# Substitutions in an antibody Fv against an XRE family transcriptional regulator

The starting design was an antibody Fv set against an XRE family transcriptional regulator from Hyphomicrobiales, possibly just one domain of that protein. Nothing was assayed: all structures and effects on binding are a model's predictions.

Target sequence: MITAPQLRAARALLGIDQRRLAELSGLSVPTIQRMEASESIIRGNVDSLMKLIGALDLAGVELIAEGASSQTGGRGVRLKADFDPAKVLGGVDADAKIPVRSVA

Starting design: VH: QVQLVQSGAEVKKPGASVKVSCKASGYTSTGAGTHWVRQAPGQGLEWMGYIFLDDGETSYHQNFKDRVTMTRDTSISTAYMELSRLRSDDTAVYYCAREDLDLGPEGLIGIWGQGTTVTVSS VL: DIVMSQSPSSLSASVGDRVTITCKSSQSLYFEPYDLNYFAWYQQKPGKSPKLLIYWADRLHSGVPDRFSGSGSGTDFTLTISSLQPEDFATYYCQQFFSGHTFGQGTKLEIK

The predicted pose of the binder on its target:
């Protein structure tokens, strides 16, 4: 399974924006945007997910499953198991675009 | 809880067009697709296509691609399906249905409207 | 399109019976990267819209009685009602959503 943070990290490793990823995968920009806006596991039909997985693989990105070791050993990053970054980062706004609801 | 309420029954002549509305109330998800499925009298379910309400992107089944247009108005949480050049075999109940993103990856239809009967007769 | 073939087309059974409905797809609905079968079962009573019963082949939807169960993987799927009740009179549809969306032709369940 692929998460939205993993996909954003893959783009960062490649140094590309969503438009360029759409071009590489043959997906629409709205499709990439919906995938990256997913709360956790990226959402998409099978055809779209296969195109994305294929494009990342062809571009040299290894997606690492939770608990798995890297098979190829390239330089990368992963979140530590059992760690909640929100406790250090002070909340949701590091990557979130959700408006703060006013209390009336 | 999302509820889908569709516009009322329509009677049309061959060659006309029909536009069915589907208004969502309650929680609105940005990633959920709205699907259209029809059912001719005594027949099974036939998928026609979908639209994403957030950006208006559509996908149509090949059988309807040249006659169907799906649109939306996000200000009133409403999706529309318009079928043109109607034939008598387009007589059916037309359902809107919404993906339920709590059930997993996209494509899972969890919520159905009540249906709109469209009758095409000369 | 992926073709979905249901069997039987119609079925009569008594209250308390175990009922089995099968559905076969023209190609595998299993998506290995997610370990999921892109398959669902729906119930439709006369004059009503369809209701989701089972998703991902074997997951029971909220509010569906536990006498309903789904099984199968790949191309062969089964809906089972362990002890038929009078309210289970309906037409049952299988659906694939692996590539596009296709429904089976339906199985009409009549209670004797």
């Amino acid at each position: 399974m692929i998460t939205a943070p993993q996909l954003r990290a893959a783009r960062a490793l490649l140094g590309i924006d969503q438009r360029r990823l759409a071009e590489l995968s043959g997906l629409s920009v709205p499709t990439i945007q919906r995938m990256e806006a997913s709360e956790s596991i990226i959402r998409g039909n099978v055809d779209s997910l296969m195109k994305l997985i294929g494009a990342l693989d062809l571009a040299g990105v290894e997606l690492i499953a939770e608990g798995a070791s890297s098979q190829t050993g390239g330089r990368g990053v992963r979140l530590k198991a059992d760690f909640d970054p929100a406790k250090v980062l002070g909340g949701v706004d590091a990557d979130a675009k959700i408006p703060v609801r006013s209390v009336a | 809880q999302v509820q889908l309420v569709q516009s009322g029954a329509e009677v049309k002549k061959p060659g006309a067009s029909v536009k069915v509305s589907c208004k969502a109330s309650g929680y609105t998800s940005t990633g959920a697709g709205t699907h259209w499925v029809r059912q001719a009298p005594g027949q099974g379910l036939e998928w026609m296509g979908y639209i994403f309400l957030d950006d208006g992107e559509t996908s149509y089944h090949q059988n309807f691609k040249d006659r169907v247009t799906m649109t939306r108005d996000t200000s009133i949480s409403t999706a529309y399906m318009e079928l043109s050049r109607l034939r008598s075999d387009d007589t059916a109940v037309y359902y809107c249905a919404r993906e339920d993103l709590d059930l997993g990856p996209e494509g899972l239809i969890g919520i159905w409207g009540q249906g709109t009967t469209v009758t095409v007769s000369s | 399109d992926i073709v979905m073939s249901q069997s039987p087309s119609s079925l009569s059974a008594s209250v308390g019976d175990r009922v089995t409905i099968t559905c076969k797809s023209s190609q595998s609905l299993y998506f290995e990267p997610y370990d999921l079968n892109y398959f669902a079962w729906y119930q439709q009573k006369p004059g009503k819209s369809p209701k989701l019963l089972i998703y991902w082949a074997d997951r029971l939807h909220s509010g569906v009685p536990d006498r309903f169960s789904g099984s199968g993987s790949g191309t062969d799927f089964t809906l089972t009602i362990s002890s038929l009740q009078p309210e289970d009179f309906a037409t049952y549809y299988c659906q694939q959503f692996f590539s596009g969306h296709t429904f089976g032709q339906g199985t009409k369940l009549e209670i004797k």

Residues are numbered sequentially along each chain, not by an antibody convention.

The light chain covered a hydrophobic patch. Its CDR-L1 residues Phe31, Pro33, Tyr34 and Tyr38, with Phe98 of CDR-L3, lay over target Met1, Ile41, Val46, Leu49, Met50 and Ile53. The heavy chain faced more polar ground. Its CDR-H2 residues Phe52, Asp55 and Glu57 gathered around target Arg34, while Leu101 and Glu106 of CDR-H3 met the target loop carrying Arg43.

Each variant was made from and compared with the parent sequence, meaning the best design up to that point.

## Heavy-chain E106N / light-chain F98Y

Heavy-chain Glu106 lay against target Arg43 and Gly44, and light-chain Phe98 against target Val46. The variant came out level in the prediction and was not kept. The pose shifted, with Asn106 hydrogen-bonding to the Gly44 backbone and Tyr98 still on Val46. The new bond may have offset the lost Arg43 contact.

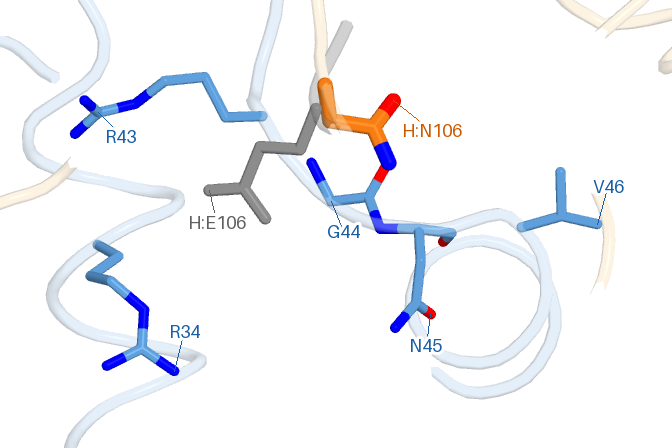
Heavy-chain E106N near target Arg43, Gly44 and Asn45, with the old side chain gray, the new one orange and target residues blue. In every panel, a dashed line is a polar contact in that particular model; the text counts only contacts that most of the models share.

## Heavy-chain Y50W/D54N

In CDR-H2, Tyr50 grazed target Asn45 and Asp54 grazed target Arg34. Predicted binding hardly moved, so the parent sequence stayed. Neither replacement held a lasting contact, suggesting that these marginal interactions had contributed little.

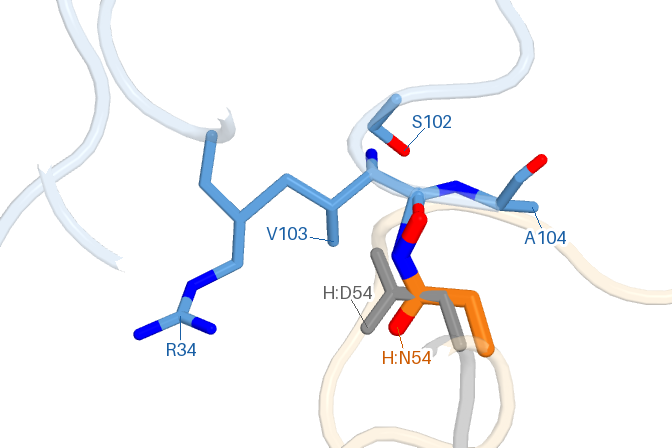
Heavy-chain D54N with target Arg34, Ser102, Val103 and Ala104.

## Heavy-chain L101Y / light-chain F31Y

Heavy-chain Leu101 rested on target Arg43, and light-chain Phe31 on target Val46, Leu49 and Met50. This pair fell behind in the prediction. The complex could not be modelled reliably, so contacts offer no explanation. A hydroxyl could be costly to bury in the hydrophobic patch, but either substitution might be responsible.

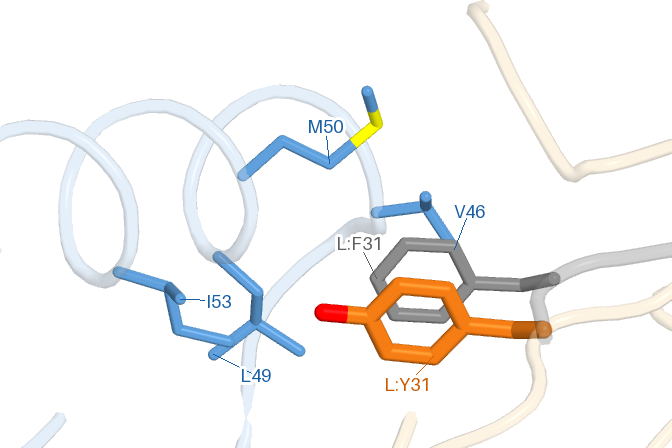
Light-chain F31Y with target Val46, Leu49, Met50 and Ile53.

## Heavy-chain E106T / light-chain F31W

Threonine replaced the heavy-chain glutamate beside target Arg43 and Gly44, and tryptophan the light-chain phenylalanine on target Val46, Leu49 and Met50. The variant was expected to bind about as well as the parent sequence, which was retained. In a shifted pose, Thr106 hydrogen-bonded to the Gly44 backbone, while Trp31 kept the old contacts and reached target Ile53. The patch apparently had room for a larger aromatic ring.

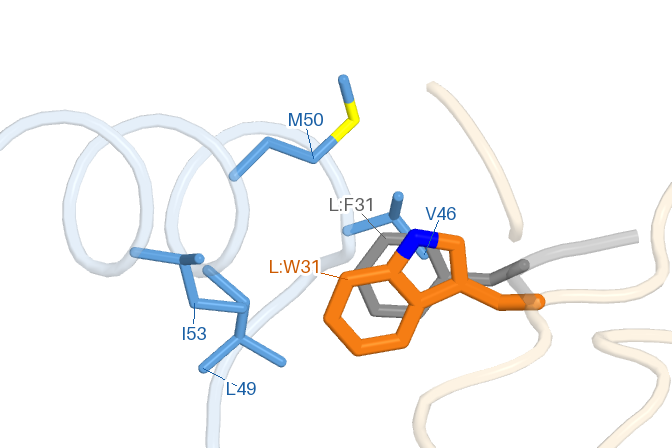
Light-chain F31W with target Val46, Leu49, Met50 and Ile53.

## Heavy-chain G31Q

Gly31 in CDR-H1 had no persistent contact with the target. Glutamine left the prediction essentially unchanged and was not adopted. It only brushed target Arg34 and Ala37, probably too lightly to matter.

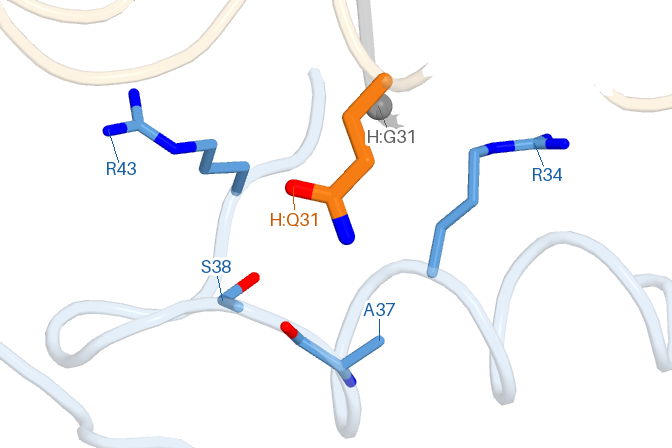
Heavy-chain G31Q with target Arg34, Ala37, Ser38 and Arg43.

## Light-chain F31I

The Phe31 ring spanned Val46, Leu49 and Met50 on a target helix. With isoleucine there, the design was expected to be a much weaker binder. No dependable pose emerged. Hydrophobicity alone seems insufficient, perhaps because a short, branched side chain cannot cover the surface that a flat ring does.

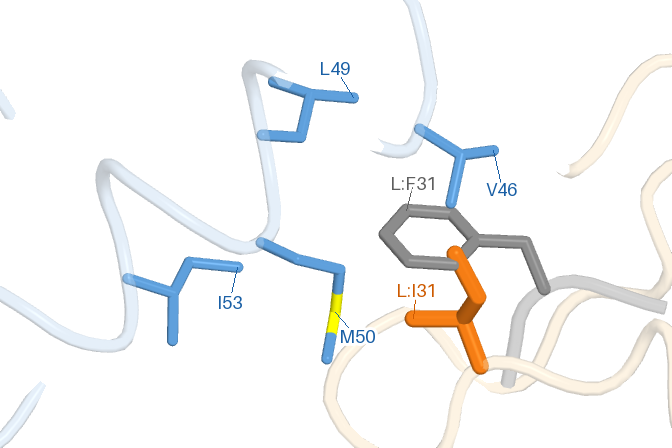
Light-chain F31I with target Val46, Leu49, Met50 and Ile53.

## Light-chain Y38F

Tyr38 in CDR-L1 leaned on target Val46. Removing its hydroxyl produced a near tie in the prediction, and the parent sequence stood. Phe38 kept the contact, which suggests that the ring was the useful part. Elsewhere, light-chain Leu36 met target Met1, while hydrogen bonds were lost from heavy-chain Glu57 to target Thr31 and from light-chain Tyr34 to the target Ile42 backbone.

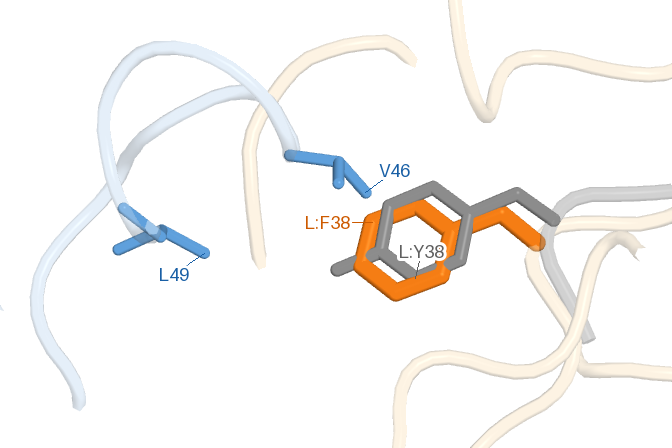
Light-chain Y38F with target Val46 and Leu49.

## Light-chain Y34M

Tyr34 in CDR-L1 touched target Met1, Ile41 and Leu49 and hydrogen-bonded to the Ile42 backbone. Methionine came out far ahead in the prediction, and this variant became the parent sequence.

Met34 settled among target Ile2, Ile42 and Leu49. A flexible, nonpolar side chain plausibly fitted this aliphatic cluster well enough to outweigh the lost hydrogen bond. The wider interface changed too, which may have contributed. Light-chain Leu36 reached target Met1, heavy-chain Asp54 formed a salt bridge with target Arg34, and heavy-chain Glu106 hydrogen-bonded to target Asn45. Heavy-chain Glu57 gave up its hydrogen bonds to target Ser28 and Thr31.

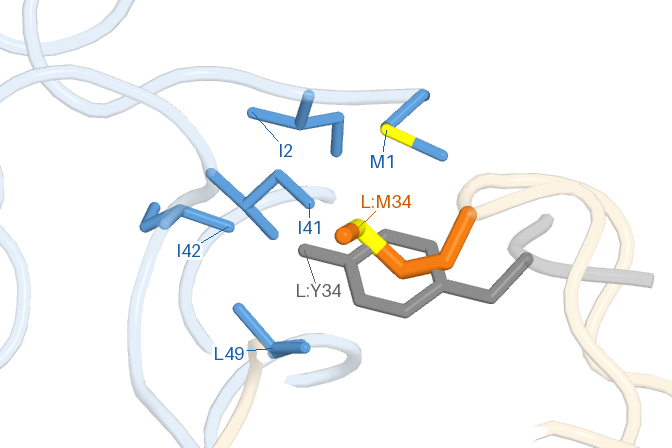
Light-chain Y34M with target Met1, Ile2, Ile41, Ile42 and Leu49.

## Heavy-chain Y50N

Tyr50 still only skimmed target Asn45. Asparagine made no appreciable difference to predicted binding and was not carried forward. It found no stable partner on the target; meanwhile light-chain Met34 gained target Met1, and heavy-chain Glu106 lost its bond to Asn45. Together with the earlier tryptophan, this suggests that position 50 was peripheral.

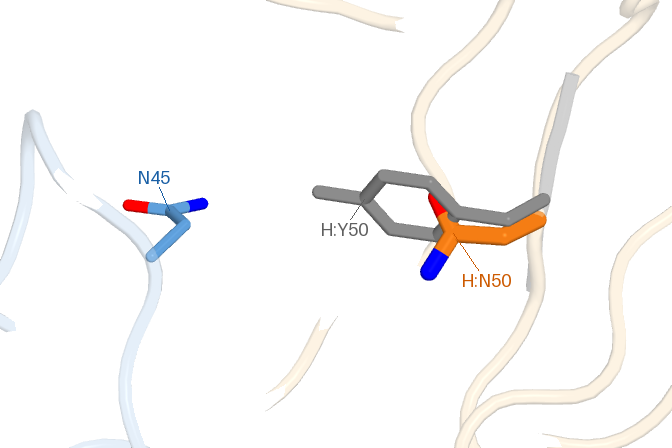
Heavy-chain Y50N with target Asn45.

## Heavy-chain G31Y / light-chain M34L

Heavy-chain Gly31 was just within reach of target Arg34, while light-chain Met34 sat among target Ile2, Ile42 and Leu49. The prediction put this variant behind. Tyr31 lay against target Gln33, Arg34 and Ala37, and Leu34 kept Ile2 and Leu49 but exchanged Ile42 for Ile41. Branched leucine may have fitted less well than methionine, although the tyrosine could also have caused the loss.

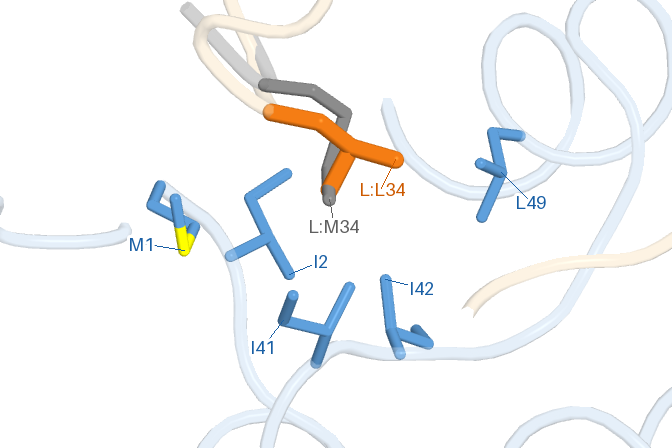
Light-chain M34L with target Met1, Ile2, Ile41, Ile42 and Leu49.

## Light-chain F98W

Phe98 in CDR-L3 contacted target Val46. Expected binding was about the same with tryptophan, leaving the parent sequence in place. Trp98 stayed on Val46, as tyrosine had, so various aromatic rings seem to serve. Target Met1 traded light-chain Leu36 for Met34, and the bond from heavy-chain Glu106 to target Asn45 disappeared.

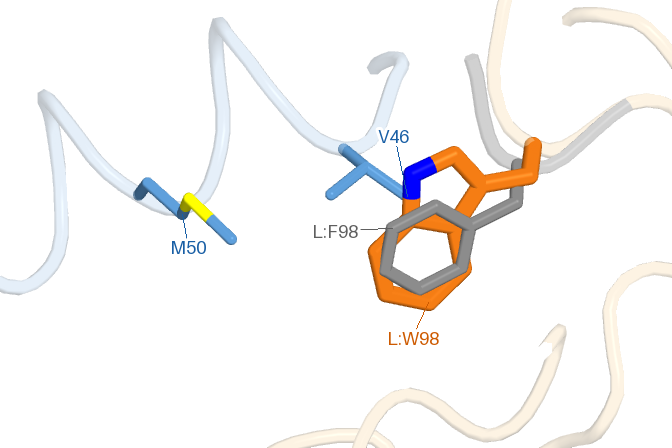
Light-chain F98W with target Val46 and Met50.

## Heavy-chain A32P/P105I

Ala32 in CDR-H1 made no consistent target contact, and Pro105 in CDR-H3 rested on target Ile41. The variant was expected to be a stronger binder and became the parent sequence.

Pro32 now pressed against target Arg43, which Ile105 touched only lightly. In the heavy chain, the Gly104 backbone hydrogen-bonded to Arg43, Leu101 lost its contact with that arginine, and Glu106 left target Asn45 to bond with the Gly44 backbone. Light-chain Met34 added target Met1. Because proline restricts backbone shape, adding one and removing another may have rearranged the loops around Arg43. Neither substitution was tried alone, so the credit cannot be divided.

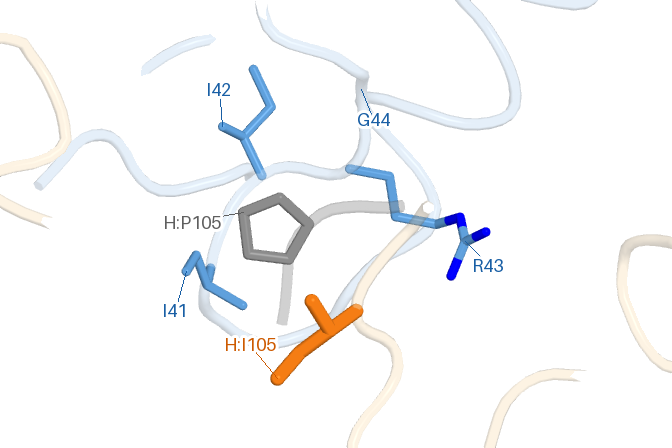
Heavy-chain P105I with target Ile41, Ile42, Arg43 and Gly44.

## Heavy-chain E106Y / light-chain M34Y

Heavy-chain Glu106 now had a salt bridge to target Arg43 besides its bond to Gly44, and light-chain Met34 touched target Met1, Ile2, Ile41, Ile42 and Leu49. Tyrosine at both positions came out far behind in the prediction. The pose was too uncertain to interpret. Undoing the favorable Y34M substitution probably hurt, and removing the charge beside Arg43 may have added to the cost.

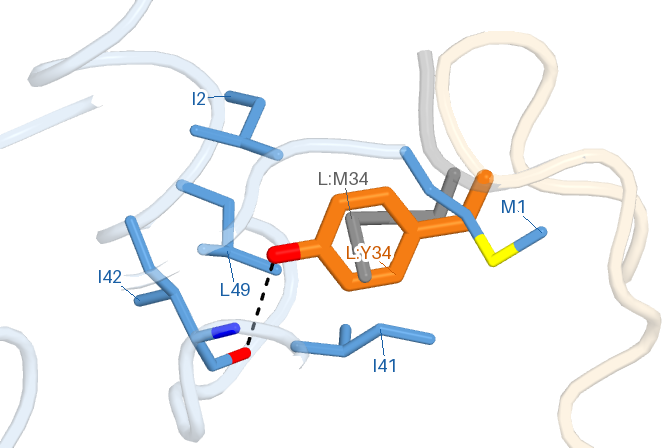
Light-chain M34Y with target Met1, Ile2, Ile41, Ile42 and Leu49.

## Light-chain F31S

Phe31 still covered target Val46, Leu49 and Met50. A much weaker binder was expected with serine, and the model could not place the antibody with confidence. A small polar side chain presumably left that hydrophobic helix face uncovered.

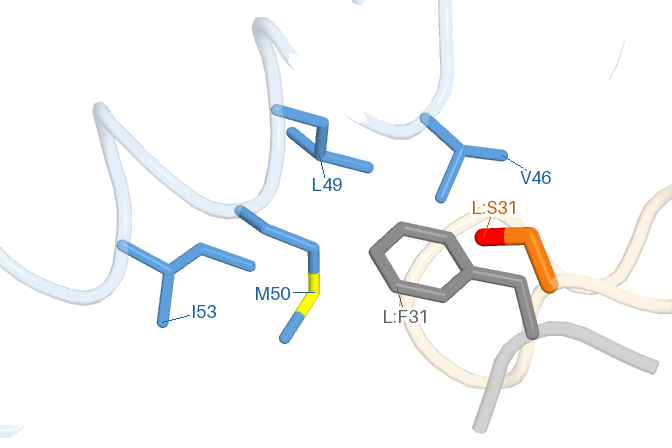
Light-chain F31S with target Val46, Leu49, Met50 and Ile53.

## Light-chain F31R/F98T

Both phenylalanines touched target Val46, with Phe31 extending to Leu49 and Met50. The variant trailed by a wide margin in the prediction and gave no trustworthy pose. Charged arginine and small threonine are likely poor partners for this nonpolar surface. Losing Phe31 alone had already been very costly, so the effect of Thr98 remained unknown.

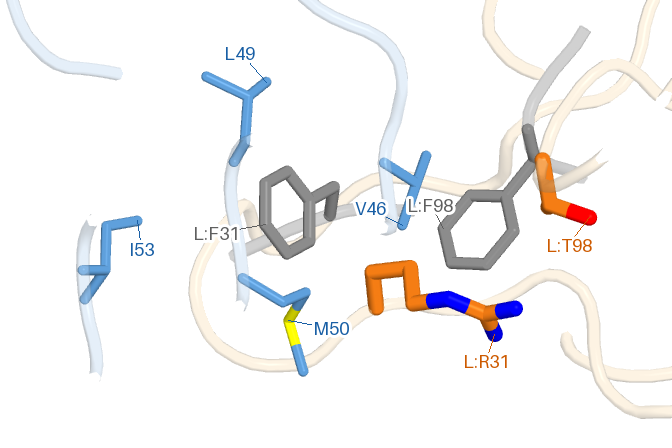
Light-chain F31R/F98T with target Val46, Leu49, Met50 and Ile53.

## Heavy-chain F52M/E106L

Phe52 lay against target Arg34, while Glu106 paired with target Arg43 and hydrogen-bonded to the Gly44 backbone. In the prediction, this variant dropped far behind. Its placement was unresolved, leaving the cause uncertain. Methionine lacks an aromatic face to offer arginine, and a leucine side chain cannot hydrogen-bond as glutamate, asparagine and threonine can.

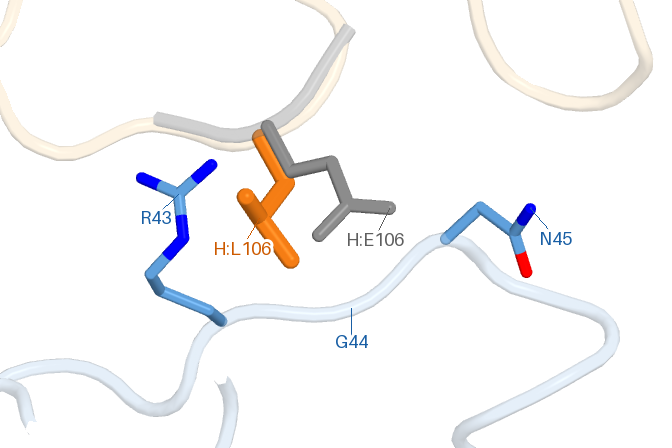
Heavy-chain E106L, laid onto the parent sequence's pose, with target Arg43, Gly44 and Asn45.

## The resulting design and the target's preferences

The best design combined light-chain Y34M with heavy-chain A32P/P105I. It came out far ahead of the starting design in the prediction, and its interface was modelled with moderate confidence.

Final design: VH: QVQLVQSGAEVKKPGASVKVSCKASGYTSTGPGTHWVRQAPGQGLEWMGYIFLDDGETSYHQNFKDRVTMTRDTSISTAYMELSRLRSDDTAVYYCAREDLDLGIEGLIGIWGQGTTVTVSS VL: DIVMSQSPSSLSASVGDRVTITCKSSQSLYFEPMDLNYFAWYQQKPGKSPKLLIYWADRLHSGVPDRFSGSGSGTDFTLTISSLQPEDFATYYCQQFFSGHTFGQGTKLEIK

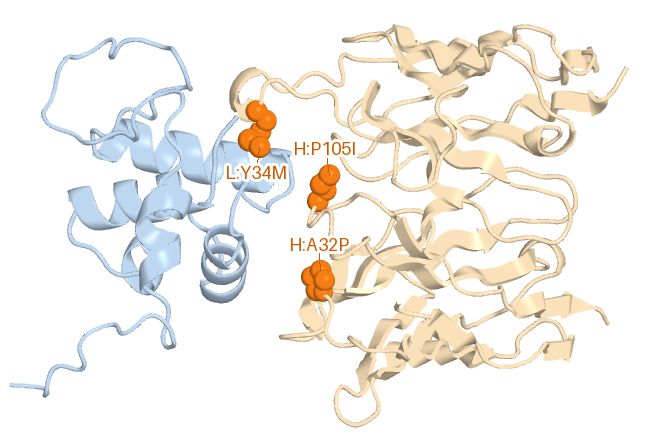
The whole final complex, with the target pale blue, the binder pale orange and side chains that differ from the start as orange spheres.

On the target's hydrophobic patch, the predictions favored an aromatic ring at light-chain position 31: phenylalanine, with tryptophan tolerated in a paired variant. At light-chain position 34 they preferred flexible methionine to tyrosine. Light-chain positions 38 and 98 accepted each aromatic replacement tried against target Val46.

Around the target's arginines, the favored design offered acidic and hydrogen-bonding partners supported by close packing. Heavy-chain Phe52, Asp54 and Asp55 held target Arg34, while heavy-chain Pro32, Glu99, Glu106 and the Gly104 backbone surrounded target Arg43. Substitutions at heavy-chain positions 31 and 50 brought no predicted gain.

The predictions argued most clearly against isoleucine or serine at light-chain position 31. More tentatively, since the evidence came from paired substitutions, they discouraged tyrosine or arginine there, leucine at light-chain position 34, removing the heavy-chain Phe52 ring, and putting a bulky, largely hydrophobic side chain in place of heavy-chain Glu106.